Interviewer: The target is a DUF6894 domain-containing protein from Bosea: MPKFRVTSNDPQGSSRQSIDYPSEQAASDDAQRSLADMAKDALPDGKRAHFKVRVEDQAGEEVYCGSLDFQGHGREKREGRDTTES

The starting binder is a nanobody: QVQLVESGGGLVQPGGSLRLSCAASGFPRGGFRRYAMGWFRQAPGQGLEAVAAIPGIFHAAYYADSVKGRFTISRDNSKNTLYLQMNSLRAEDTAVYYCAALKDSDGYEPSDVDYWGQGTLVTVSS

This is the structural model for those sequences.
């Protein structure tokens, strides 16, 4: 099976591993699913978070890159309801 | 300090089953899942062989050809625990089995291992 280098990043850090997949598509599909799982496991914490995955082939060519940028907040204080936050 | 402690080894007859466990401690909160976890084994007079490994985040588990269909690796990130279910055991599976953690690896080479367990002996004999 072809080997791919997969990288993941979340707010707590990163990892890099080489994993055998039957194809580029299988590696990319797993990376995309894994990106969603990282977000699911890290949320809900009510904070902004950035998640990234990357897949490279043996030549170092990027075959997939995905990211999710989450932002959320809870209820604002009523005194400041008419104020727009950036 | 990270520590890996194996258990579940023992003597079993050919065709039998064993389940190995590896309890991890000393990882920072959420740190265990960042590591790929694996089982390596060493038979008498032989080098270390990667048996099975499972990524913390990605889903594709690795199995050596000699154990495919007989062994199943799994992990429970909430308990910082790694497992190896070994079925249909054969005499050639006799070895010391080591739990291993690897954060950054280009395959499952012993030189890429960041932390090793002490090993648990599995003996498959009549």
């Amino acid at each position: 099976m072809p080997k791919f280098r997969v990288t993941s990043n979340d707010p707590q850090g990163s990892s890099r591993q080489s994993i055998d997949y039957p194809s580029e598509q299988a590696a990319s599909d797993d990376a995309q699913r894994s990106l969603a799982d990282m977000a699911k496991d890290a949320l809900p914490d009510g904070k902004r978070a950035h998640f990234k995955v990357r897949v490279e082939d043996q030549a170092g060519e990027e075959v997939y890159c995905g990211s999710l940028d989450f932002q959320g907040h809870g209820r604002e204080k009523r005194e400041g309801r008419d104020t727009t936050e950036s | 300090q990270v520590q890996l402690v194996e258990s579940g080894g023992g003597l079993v007859q050919p065709g039998g089953s064993l389940r190995l466990s590896c309890a991890a401690s000393g990882f920072p909160r959420g740190g265990f899942r960042r590591y790929a976890m694996g089982w390596f084994r060493q038979a008498p007079g032989q080098g270390l062989e990667a048996v099975a490994a499972i990524p913390g985040i990605f889903h594709a588990a690795y199995y050596a050809d000699s154990v495919k269909g007989r062994f199943t690796i799994s992990r429970d990130n909430s308990k910082n625990t790694l497992y190896l279910q070994m079925n249909s055991l054969r005499a050639e599976d006799t070895a010391v089995y080591y739990c291993a953690a690897l954060k950054d690896s280009d395959g499952y080479e012993p030189s890429d291992v960041d932390y090793w367990g002490q090993g648990t002996l599995v003996t498959v004999s009549s």

Where do they meet?

Designer: Numbering sequentially along each chain, the binder's CDR2 loop sits between the target's strands and the helix carrying D30, S34 and M38. CDR3 runs along the target strand at R16 and S18, while CDR1 reaches target D10 and D41. All structures and outcomes here are computed predictions, not measurements.

Interviewer: Does the binder swap L102F weaken or strengthen its grip?

Designer: Neither, the predicted grip is essentially unchanged. L102 in CDR3 only grazes target Q17, and the larger phenylalanine finds no lasting contact. Leucine stays, since only improvements are carried forward.

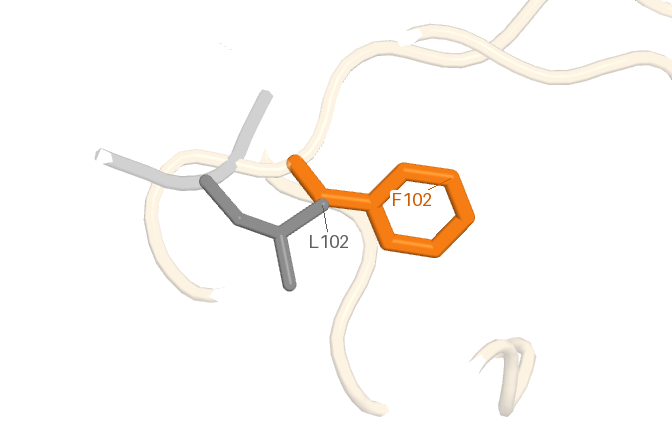
L102F, with the old side chain gray and the new one orange; target residues, blue in close-ups, are too distant to appear here. In every panel, a dashed line is a polar contact in that particular model; the text counts only contacts that most of the models share.

Interviewer: If we make I57A, do we lose affinity?

Designer: Yes, predicted affinity falls. I57 in CDR2 rests against M38 on the target helix. With alanine the complex cannot be placed reliably, so lost hydrophobic packing is a plausible cause but only an inference.

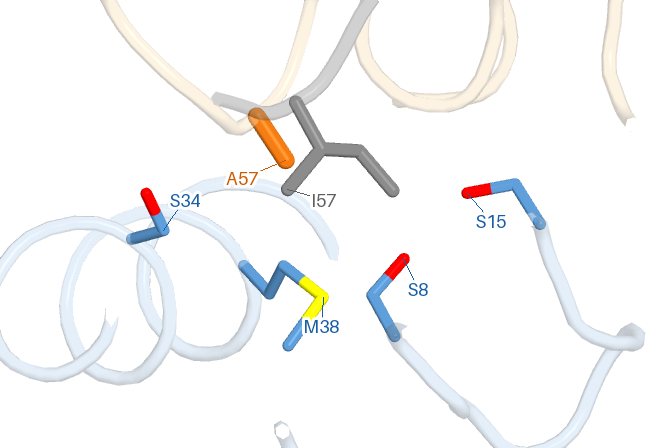
I57A with target S8, S15, S34 and M38.

Interviewer: With I57V and S105T together, does the binder hold on any differently?

Designer: Not really; the modelled hold is as before. Valine still meets target M38, also touches S8, and hydrogen-bonds through its backbone to S34, so a smaller branched side chain seems sufficient. In CDR3, threonine keeps serine's backbone pairing with target R16 and S18.

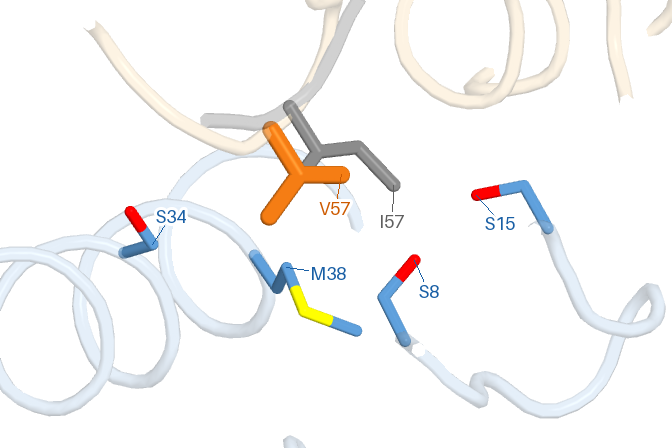
I57V with target S8, S15, S34 and M38.

Interviewer: Does R34K outperform the best design so far?

Designer: No, they are predicted to bind alike. R34 in CDR1 forms a salt bridge with target D10 and lies against the loop at Q12. Lysine, also positive, keeps both features, trading a hydrogen bond to the target's Q12 backbone for bonds to S8 and the G13 backbone.

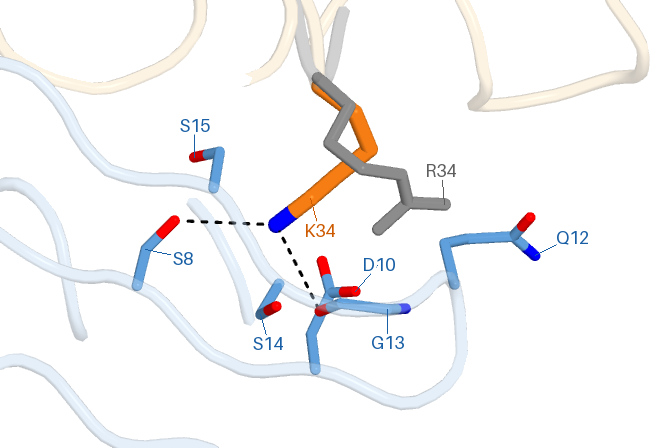
R34K with target S8, D10, Q12, G13 and S14.

Interviewer: Is the grip weaker or stronger with H59Q?

Designer: Weaker, in the prediction. H59 in CDR2 lies against the target helix, hydrogen-bonding to D30, S34 and D37. Glutamine keeps only packing and a backbone bond with D30. Although polar, it apparently cannot reproduce the ring's bonding geometry.

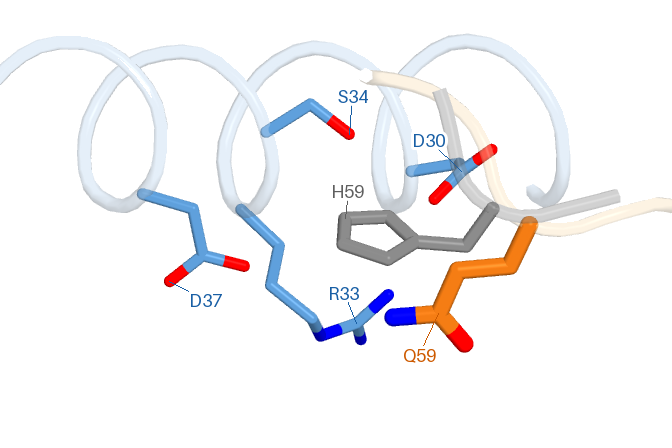
H59Q with target D30, R33, S34 and D37.

Interviewer: If we combine F58V and H59W, do we lose affinity?

Designer: Yes, computed affinity falls. F58 in CDR2 normally nestles between the target's strands and helix, among V6, I19, A31 and V53. Valine may underfill that pocket, and tryptophan may crowd the helix. This design has no dependable bound structure, though, and neither swap can be blamed alone.

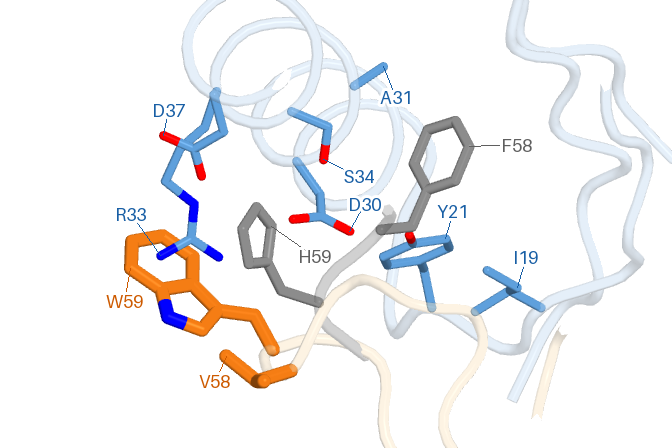
F58V and H59W laid onto the earlier design's pose, with target I19, D30, A31, S34 and D37.

Interviewer: Does a design with R34Y and F58Y hold the target differently?

Designer: Yes, it is predicted to lose hold. Y34 hydrogen-bonds to target D10 but cannot form the salt bridge. Y58 still touches target V6, I19 and S34, but loses T7, S8, A31 and V53. Its hydroxyl may suit the largely nonpolar pocket poorly, although either swap could be responsible.

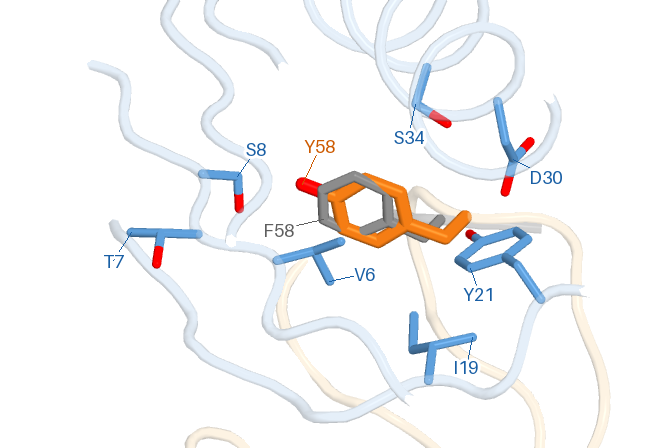
F58Y with target V6, T7, S8, I19 and S34.

Interviewer: Does H59M bind better than the best design so far?

Designer: No, it is expected to underperform. Of histidine's contacts, only the backbone bond to target D30 survives. Methionine's flexible, nonpolar side chain probably has little to offer this polar stretch of helix.

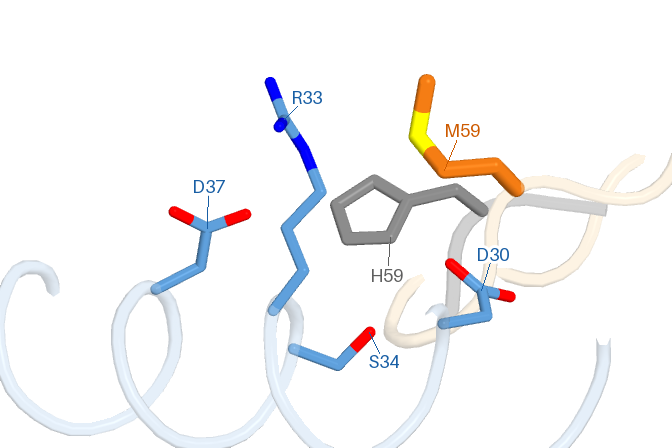
H59M with target D30, R33, S34 and D37.

Interviewer: Does D104E loosen or tighten the grip?

Designer: Neither, the modelled grip is about the same. D104 in CDR3 hydrogen-bonds to the backbone of target R16, whereas the longer glutamate merely brushes that residue. That bond seems to contribute little.

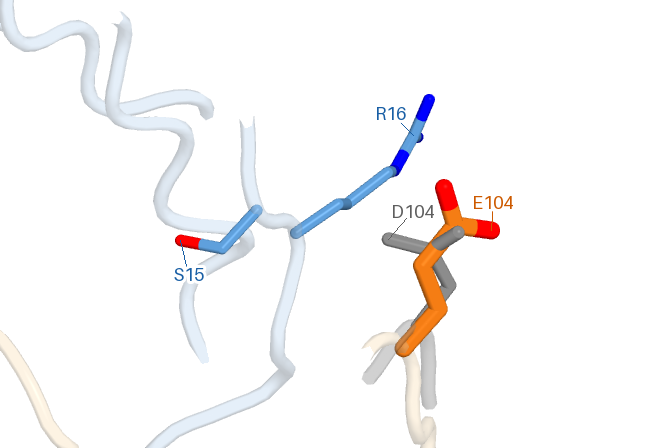
D104E with target S15 and R16.

Interviewer: Does S105N cost us affinity?

Designer: No, predicted affinity is kept. Asparagine preserves the pairing with target R16 and S18, which uses main-chain atoms and so may tolerate different side chains. It adds contacts with target R5 and Q17, while binder R33 stops packing against target D41.

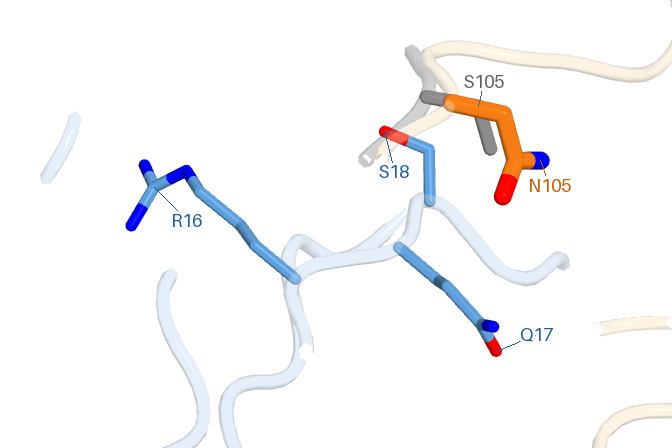
S105N with target R16, Q17 and S18.

Interviewer: If we swap in H59R, does the hold change?

Designer: Yes, the computed hold weakens. Arginine gains a salt bridge with target D37, but gives up histidine's side-chain bonds to target D30 and S34 and brings its positive charge near the target's R33. Those costs seem to outweigh the bridge.

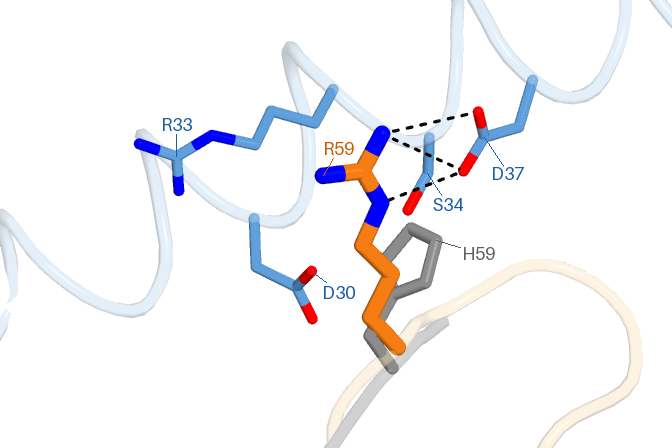
H59R with target D30, R33, S34 and D37.

Interviewer: Does H59I outperform the best design so far?

Designer: No, it is predicted to bind less well. Isoleucine keeps the backbone bond to target D30 and touches target R33, but its side chain cannot hydrogen-bond. Next door, binder F58 gains target D30 while losing T7 and V53. Every replacement tried at 59 disrupts histidine's bonding network, the likeliest shared cause.

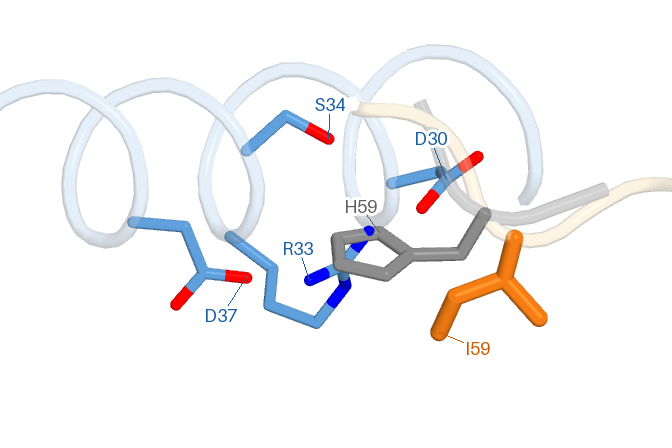
H59I with target D30, R33, S34 and D37.

Interviewer: What does F58N do to the grip?

Designer: It weakens the predicted grip. A small polar amide replaces the ring that fills the pocket around target V6, I19 and V53. No trustworthy arrangement emerges to show new contacts, but the pocket probably needs nonpolar bulk.

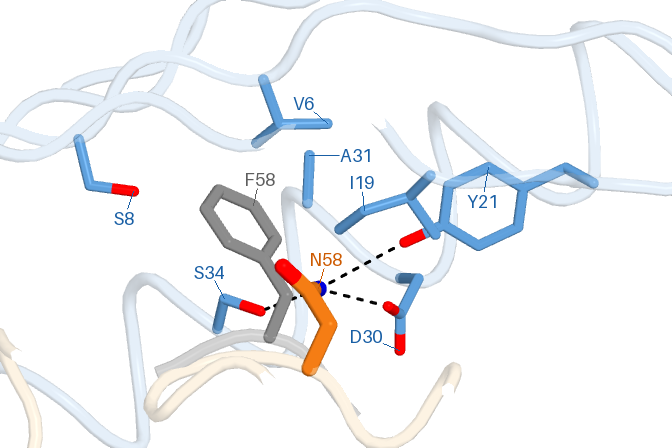
F58N with target V6, S8, I19, A31 and S34.

Interviewer: If we make R33G and Y108F, do we lose affinity?

Designer: Yes, modelled affinity falls. Glycine removes the salt bridge and packing between binder R33, in CDR1, and target D41. Y108 in CDR3 only skims target S18, and phenylalanine makes no stable contact. The lost bridge is the likelier cause, but these swaps are not tested separately.

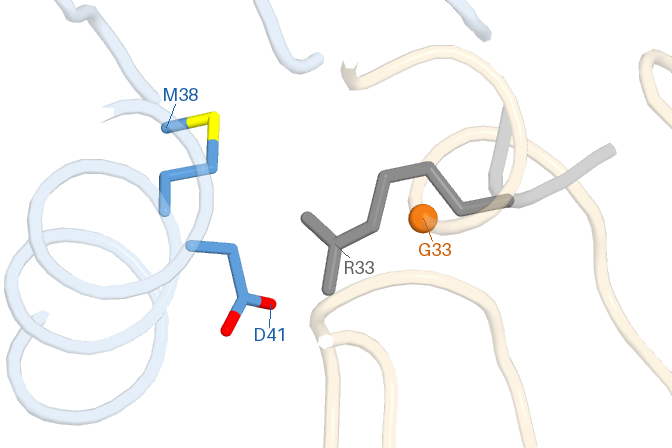
R33G with target M38 and D41.

Interviewer: Does the binder hold on differently with D112S?

Designer: Not really; the predicted hold is similar. Neither side chain at this CDR3 position engages the target steadily. Binder R33 loses its packing against target D41, at no apparent cost.

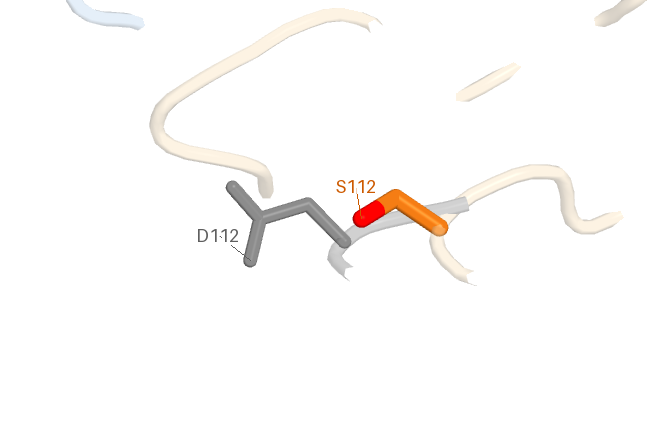
D112S, with no target residue near enough to be drawn.

Interviewer: Does K103Q beat the best design so far?

Designer: No, they are expected to bind alike, so we still carry the starting sequence. K103 in CDR3 lightly touches target S14 through Q17. Glutamine forms hydrogen bonds with S14, R16 and Q17 there, and the contacts don't explain why these bring no gain.

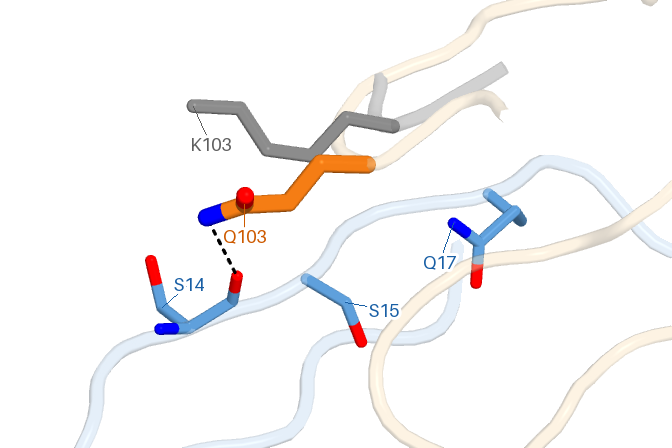
K103Q with target S14, S15 and Q17.

Interviewer: Does A60Y weaken or strengthen the grip?

Designer: It strengthens the predicted grip, making this the best design so far. A60 in CDR2 touches only target Y21, while tyrosine also reaches P22 and D30. Its broad ring probably covers surface at the edge of the site that a methyl group cannot.

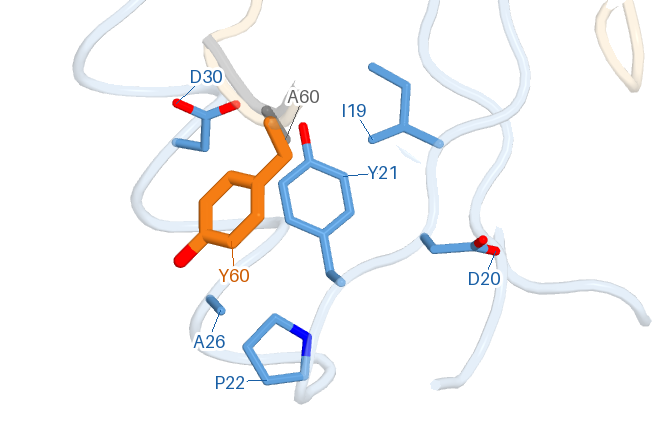
A60Y with target I19, Y21, P22 and D30.

Interviewer: If we add G30L to that design, do we lose affinity?

Designer: No, we gain predicted affinity, and the swap is kept alongside A60Y. G30 in CDR1 hardly reaches target Q12. Leucine instead settles against A42 on the target helix, and binder R33 gains a hydrogen bond to the backbone of target M38. Both the nonpolar contact and a better-seated loop may help.

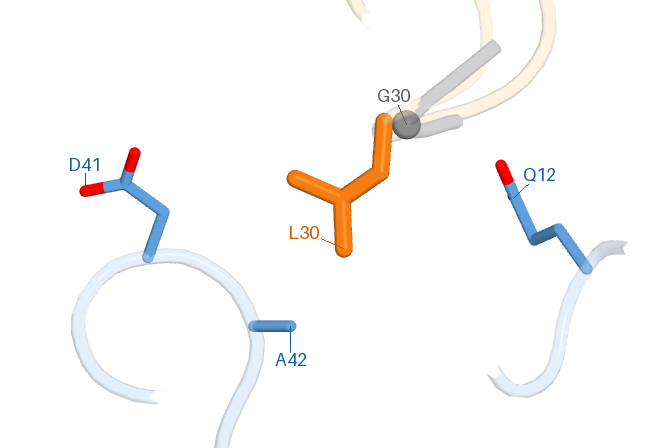
G30L with target Q12, D41 and A42.

Interviewer: With R34L and S105Y added, does the binder hold on any differently?

Designer: Yes, it is predicted to hold on better, and both swaps are kept. In the preceding design, binder R34 only rests against target G13, so it has no salt bridge left to lose. Leucine lies along target Q12, G13 and S14, and its backbone bonds to Q17.

Y105 keeps the backbone pairing with target R16 and S18, and packs against Q17 where serine made a hydrogen bond. Binder I57 loses its packing against target S34. Broader coverage along the target strand may explain the gain, but neither swap can take the credit alone.

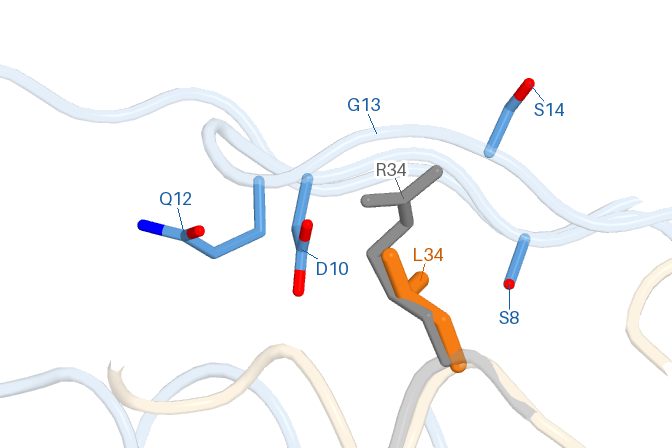
R34L with target D10, Q12, G13 and S14.

Interviewer: Which design is best overall?

Designer: The one carrying G30L, R34L, A60Y and S105Y. It is predicted to bind far better than the start, with a confidently modelled interface. Its sequence is: QVQLVESGGGLVQPGGSLRLSCAASGFPRLGFRLYAMGWFRQAPGQGLEAVAAIPGIFHYAYYADSVKGRFTISRDNSKNTLYLQMNSLRAEDTAVYYCAALKDYDGYEPSDVDYWGQGTLVTVSS

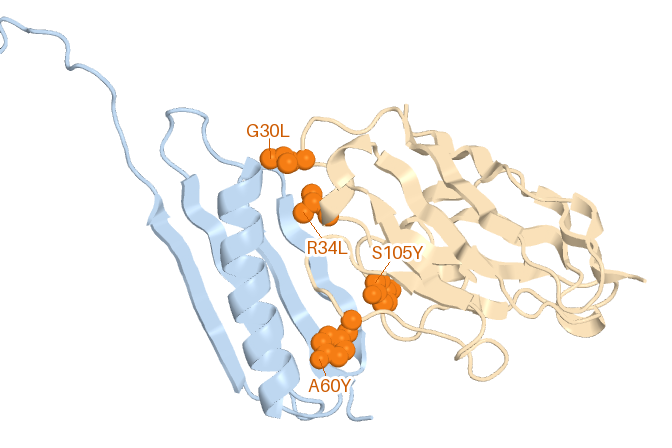
The whole final complex, with the target pale blue, the binder pale orange and the side chains from G30L, R34L, A60Y and S105Y as orange spheres.

Interviewer: So what does this target want from a binder?

Designer: The predictions favor a CDR2 core with phenylalanine at 58 in the nonpolar pocket and histidine at 59 bonding to target D30, S34 and D37. Beside them, they favor a branched hydrophobic residue at 57 against target M38, and tyrosine at 60 across target Y21 and P22.

In CDR1, they favor leucine at 30 against target A42 and arginine at 33, which bridges to both target D10 and D41 in the final design. CDR3 pairs its backbone with the target strand through position 105, where several side chains fit, while binder D106 meets the positive charges of target K3 and R5. Leucine at 34 and tyrosine at 105 are supported only as a pair.

The predictions argue against trimming 57 to alanine, making 58 small or polar, replacing H59 and, less certainly, removing the binder's R33. The swaps at 102, 103, 104 and 112 change little. The computed gains come from leaving the core intact and adding packing around it.